Our target was a VOC domain-containing protein, with this sequence: MQQRVHFTTLATADLDAARSFYCDGLGWTPLLDVPGEILFFQIGPGAVLGLYDATSFDGDLGRPPREHDLGSVTLAHNVDDAAAVDAMFAATLAAGATPIKTPQRTSFGGYHAHIADPNGVIWEICHNPGWSVDDDGTVRLT

We began with a 65-residue minibinder: MSRRERAEERRRAFLRRRYPKVLEWVERMKAAGEPSATLPNGRVVELSPEVLDAIEETMKRRLRQ

The predicted pose of the binder on its target:
Amino acid sequence: MQQRVHFTTLATADLDAARSFYCDGLGWTPLLDVPGEILFFQIGPGAVLGLYDATSFDGDLGRPPREHDLGSVTLAHNVDDAAAVDAMFAATLAAGATPIKTPQRTSFGGYHAHIADPNGVIWEICHNPGWSVDDDGTVRLT
Amino acid sequence: MSRRERAEERRRAFLRRRYPKVLEWVERMKAAGEPSATLPNGRVVELSPEVLDAIEETMKRRLRQ
């Protein structure tokens, strides 16, 4: 198996809330939108984030519906400086995010915030000196 | 109280502690000026007094609930 992940799929309790947050609030365009079933977002070359109806998600695993805790995984959006972290934090709150950690300096010279989407998916919005993101979305340690 | 009910109460208490920290951050942004960022769809977000006041109002409303 190659060192690649093509699809990351999250069990999503409220797809309408997810659509409002990512599409209406953040201006994302879905790769595929099947109402009541799934949202796919192309988040980079060869990388798709899937928000999948939680009941269908459990059904695909051959199990009864359950509660899902999405707070055990964080997703990160890297930005160029502290001002961009502040502005993006504000933009996510305006889109309906829940604040987890306000924009602040890290002990290693970075600057970051944490928010949760309407379904509890945690995002880190960060500026990390020593890391760069290429134009195609490739992450590099410098 | 059930395990689920205790977990929900802890989550609510956690959020109530975060709203005042957002209000502190709003005050720092008002003092520091108005940073901006361009979202992936090309929209520019500026931390104008209007934007900061809207965030402040939302956090205060959530604290009252």

The site centred on the target's helix around A83 to A91 and its strand from T98 to I100, with neighbouring loops. The binder's first helix lay against that strand, while its W25 reached across to hydrogen-bond with target D86. From here on, residues are the binder's unless I call them the target's.

Every structure I describe was modelled, and every outcome was predicted rather than measured. Each design was made from the best so far, which I'll call the baseline.

## Design 1: A37V and M59I

On this prediction, A37V with M59I would make binding weaker. A37, on the first strand, had rested against target A84, while M59, on the second helix, had no lasting partner. The variant could not be placed reliably, so I can't single out either substitution. Both were dropped.

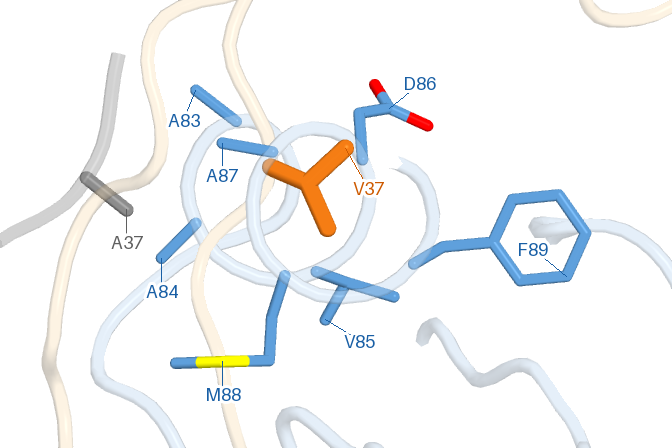
A37V is laid onto the earlier pose near target A84 and A87, with the old side chain gray, the new one orange and target residues blue. Dashes in these pictures mark polar contacts in a single prediction; the discussion ignores those that don't recur across predictions.

## Design 2: S36N and N41F

As for S36N with N41F, predicted binding was essentially unaffected. Position 36 stopped grazing target A83 and A87, and loop position 41 left target G27. Elsewhere, R28 gained hydrogen bonds to target Y111 and the backbone of target P103, perhaps offsetting the losses. The baseline stood.

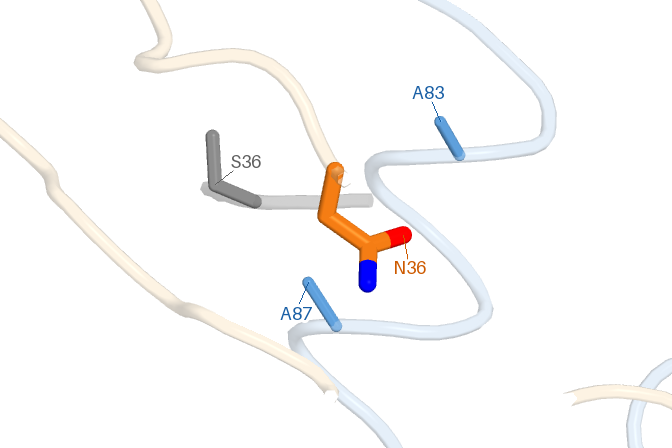
S36N is shown with target A83 and A87.

## Design 3: R28Q

Carrying R28Q, the design was predicted to bind more weakly than the baseline. The arginine, on the first helix, had brushed target T102 and P103, whereas glutamine kept no regular contact. Reaching that loop may take the longer side chain. R28 stayed.

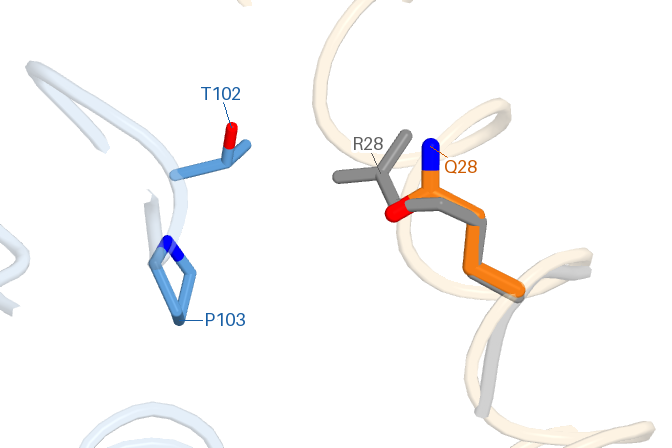
R28Q appears beside target T102 and P103.

## Design 4: K21S and A37T

When K21S and A37T entered the baseline, predicted binding improved greatly. Position 21 only skimmed target T102, before and after. Position 37, though, moved from target A84 to target A87 and M88, so threonine's small, partly polar branch may suit that helix face.

Elsewhere, R28 and R43 gained hydrogen bonds to the target backbone at P103 and D24, respectively. The substitutions were not tested separately, and both went forward.

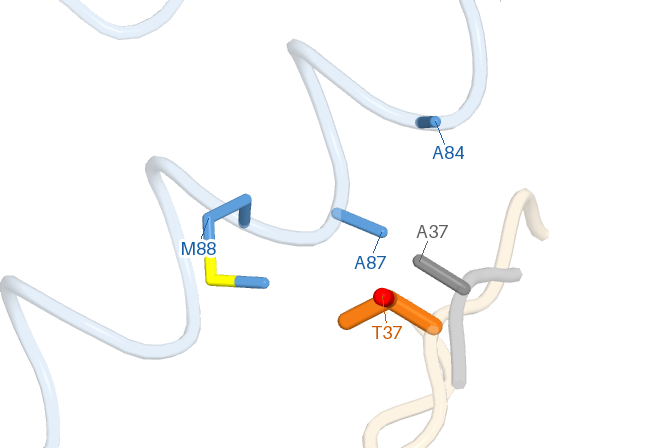
A37T is shown with target A84, A87 and M88.

## Design 5: R18F and W25M

With R18F and W25M, both on the first helix, predicted binding weakened sharply. R18 had hydrogen-bonded to the backbone of target I100. W25 had bonded to target D86 while covering target F89, A90, T102 and P103. Neither new side chain can donate those bonds, which may explain why no dependable complex emerged. Neither was kept.

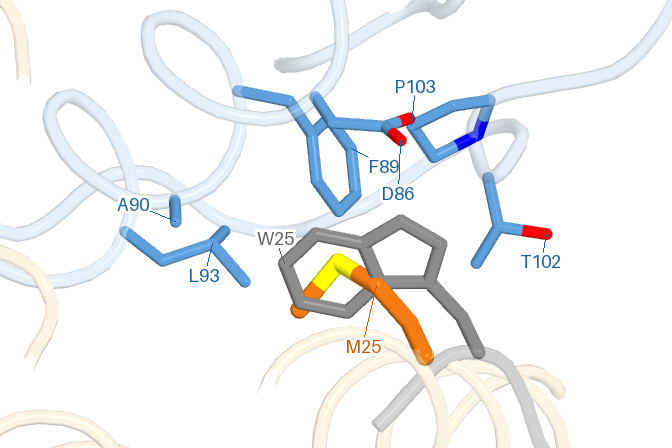
W25M appears among target D86, F89, A90, T102 and P103.

## Design 6: R18Q and T37L

By this prediction, R18Q with T37L would make binding much weaker. R18 had met target P99 and I100, and T37 target A87 and M88, but the variant's placement was uncertain. Leucine may fit poorly in threonine's spot, though this pair alone can't tell us. The baseline remained.

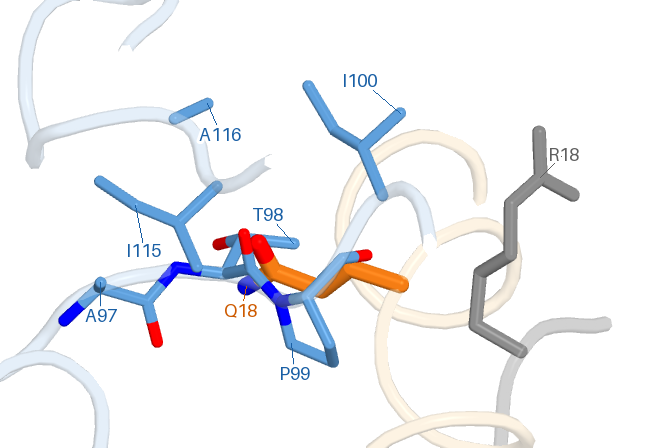
R18Q is laid onto the earlier pose near target P99 and I100.

## Design 7: R62Q

In the case of R62Q, predicted binding suffered. From the second helix, arginine had hydrogen-bonded to target T98 and the backbone of target A97. The binder now sat differently, with glutamine against target A87 and A90. Arginine's reach may have helped set the orientation, and it was retained.

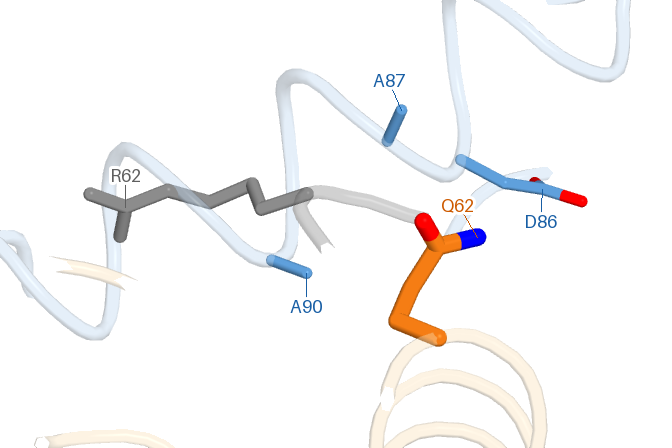
R62Q is shown near target D86, A87 and A90, with the old binder laid onto the new pose.

## Design 8: R18Q and E46D

Carrying R18Q and E46D, the design was predicted to be a stronger binder, and it became the baseline. Q18 lay against target I100 without arginine's backbone bond, while position 46, on the second strand, stayed out of contact. L15 settled on target T98, Y19 met target P99, and R4 formed a salt bridge with target E67.

The shorter glutamine may have let the first helix reseat. Notice that R18Q was also in design 6, which now casts suspicion on T37L.

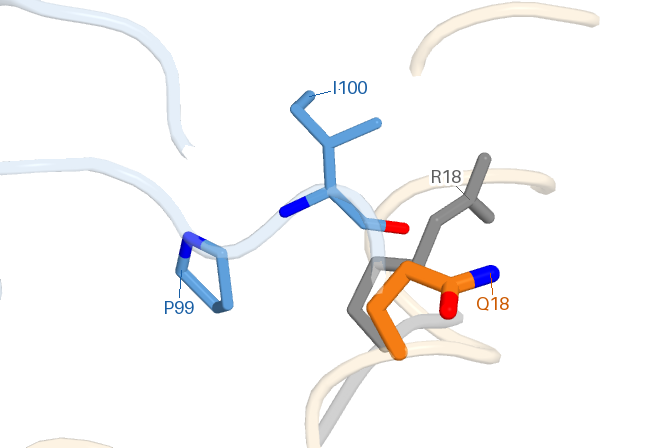
R18Q appears beside target P99 and I100.

## Design 9: R11E

When R11E was introduced, computed binding improved, and the substitution went forward. Neither side chain at this first-helix position held a target contact, but Q18 picked up target P99, and R62's bond to the backbone of target A97 reappeared. Reversing a charge in this arginine-rich helix may have eased internal repulsion, though the contacts can't establish that.

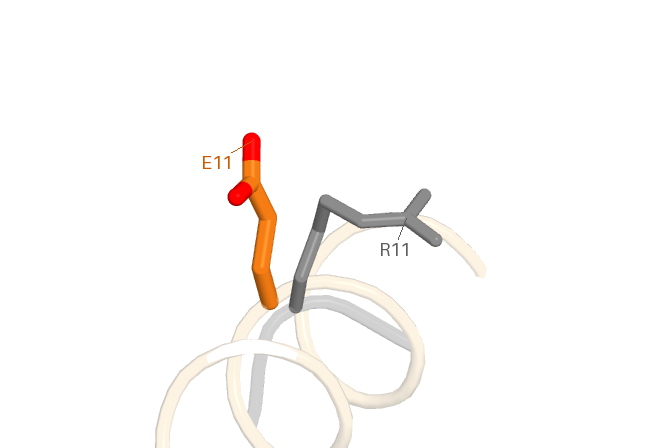
R11E is shown with no target residue close enough to draw.

## Design 10: E5S

With E5S, predicted binding held steady. Near the start of the first helix, neither glutamate nor serine engaged the target, so there was probably little to gain or lose. E5 stayed.

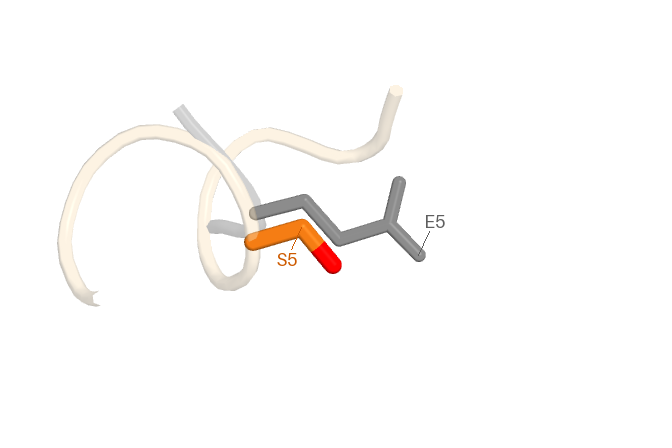
E5S appears without target residues, none being near enough.

## Design 11: S21K, K30R and S48T

On this prediction, S21K, K30R and S48T together would make binding stronger. The restored lysine only grazed target T102, as serine had, and positions 30 and 48 remained off the interface. P35 gained contact with target D86, but that hardly explains the result. All three joined the baseline.

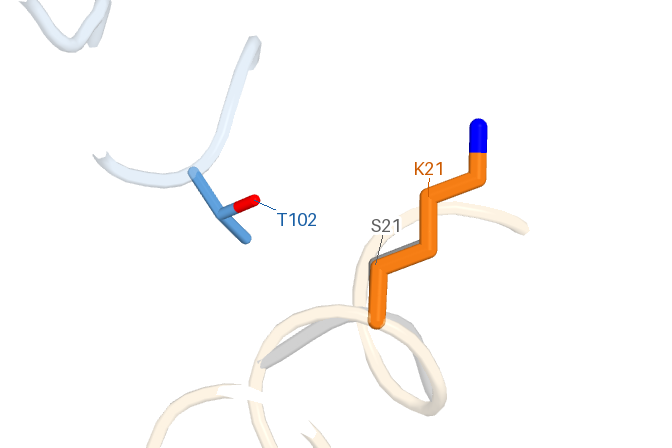
S21K is shown beside target T102.

## Design 12: M59Y

As for M59Y, predicted binding suffered badly. Methionine had just brushed target P99, whereas tyrosine pressed against it and hydrogen-bonded to the target backbone at I100 and K101. But the binder shifted, parting R4 from target E67, L15 from target T98 and Q18 from target P99. Accommodating the ring apparently cost more than it returned, and M59 was kept.

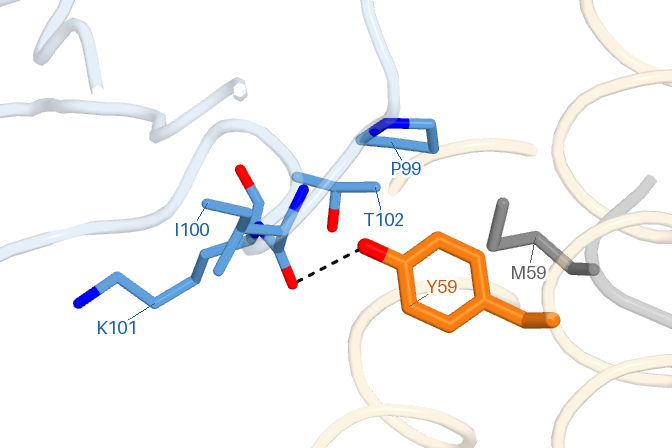
M59Y is shown near target P99, I100 and K101, with the old binder laid onto the new pose.

## Design 13: R4H, V22Y and N41S

Carrying R4H, V22Y and N41S, the design was expected to bind far more weakly. R4 had paired with target E67, V22 had nestled among target F89, P99 and T102, and N41 had touched target G27. Tyrosine may have crowded valine's space, and histidine is mostly uncharged, but there was no trustworthy pose to check. None went forward.

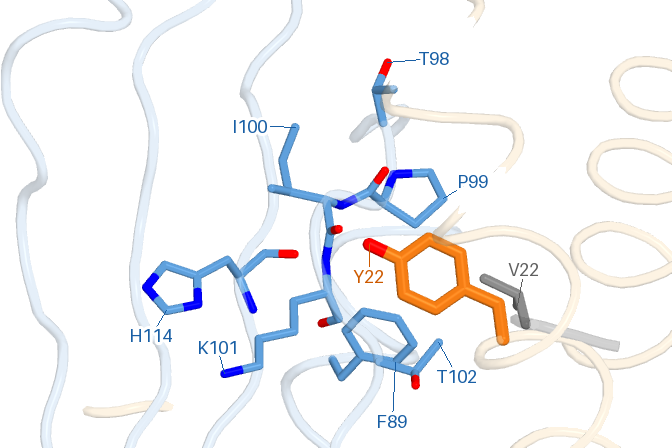
V22Y is laid onto the earlier pose near target F89, P99 and T102.

## Design 14: F14I

When F14I was put into the baseline, modelled binding held about level. Isoleucine, also hydrophobic, kept the contact with target I100 and added target T98. R6 replaced R4 in the salt bridge to target E67, while Y19 lost target P99. It looked like an even trade, and F14 stayed.

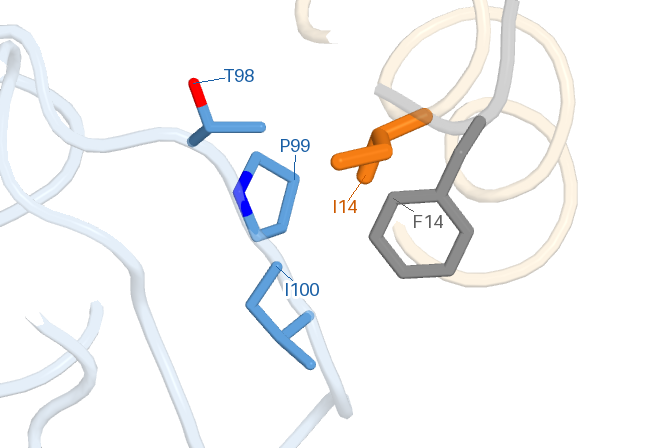
F14I is shown near target T98, P99 and I100, with the old binder laid onto the new pose.

## Design 15: W25V, T37F and L39F

With W25V, T37F and L39F, predicted binding fell steeply. V25 still met target F89, T102 and P103, but lost target A90 and D86, hydrogen bond included. On the first strand, F37 kept threonine's partners, while F39 lost target M88. Removing the broad tryptophan ring plausibly contributed, although it wasn't isolated. All three were discarded.

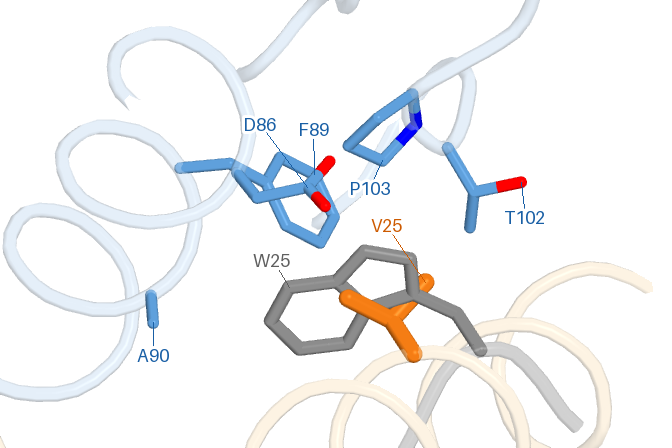
W25V appears among target D86, F89, A90, T102 and P103.

## Design 16: M29L, T37I and L47F

By this prediction, M29L, T37I and L47F would make binding far weaker. L29 scarcely reached target D86, where methionine had rested, and I37 lost target M88. In its loop, F47 kept leucine's contacts with target D86, A87 and A90, but P35 came away from the target helix. The altered shapes may have loosened the fit, and the baseline stood.

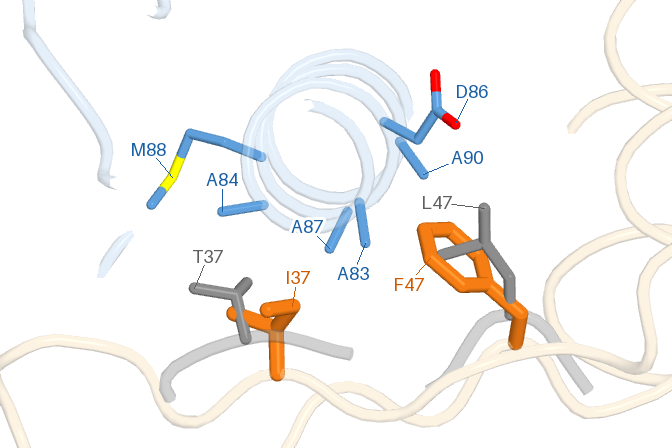
L47F and T37I are shown with target D86, A87, M88 and A90.

## What this target wants

The best was design 11, predicted to bind far better than the start, in a confidently modelled complex. It carried R11E, Q18 from R18Q, K30R, A37T, E46D and S48T.

Here is its sequence: MSRRERAEERERAFLRRQYPKVLEWVERMRAAGEPSTTLPNGRVVDLTPEVLDAIEETMKRRLRQ

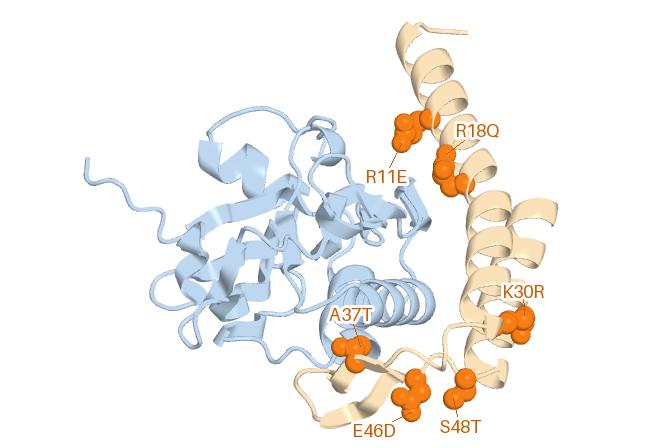
The whole final complex shows the target in pale blue and the binder in pale orange, with side chains changed from the start as orange spheres.

So what should you take away? The predictions favored a core of tryptophan at 25, spanning the target's helix and loop while bonding to target D86, and compact valine at 22. Along the target strand, they favored hydrophobic side chains at 14, 15 and 19, with glutamine at 18. Against the target helix, they favored threonine at 37 amid M29, P35, L39 and L47. At the edges, they favored long arginines at 4, 28, 43 and 62, within reach of target E67 or the target backbone. Off the interface, glutamate beat arginine at 11.

They disfavored tyrosine at 59 and glutamine at 28 or 62. Every design that replaced W25, enlarged V22 or put a larger hydrophobic residue at 37 was also predicted to bind more weakly, though those substitutions always had company. Above all, they favored holding the target's helix and strand together over gaining local bonds that shifted the binder.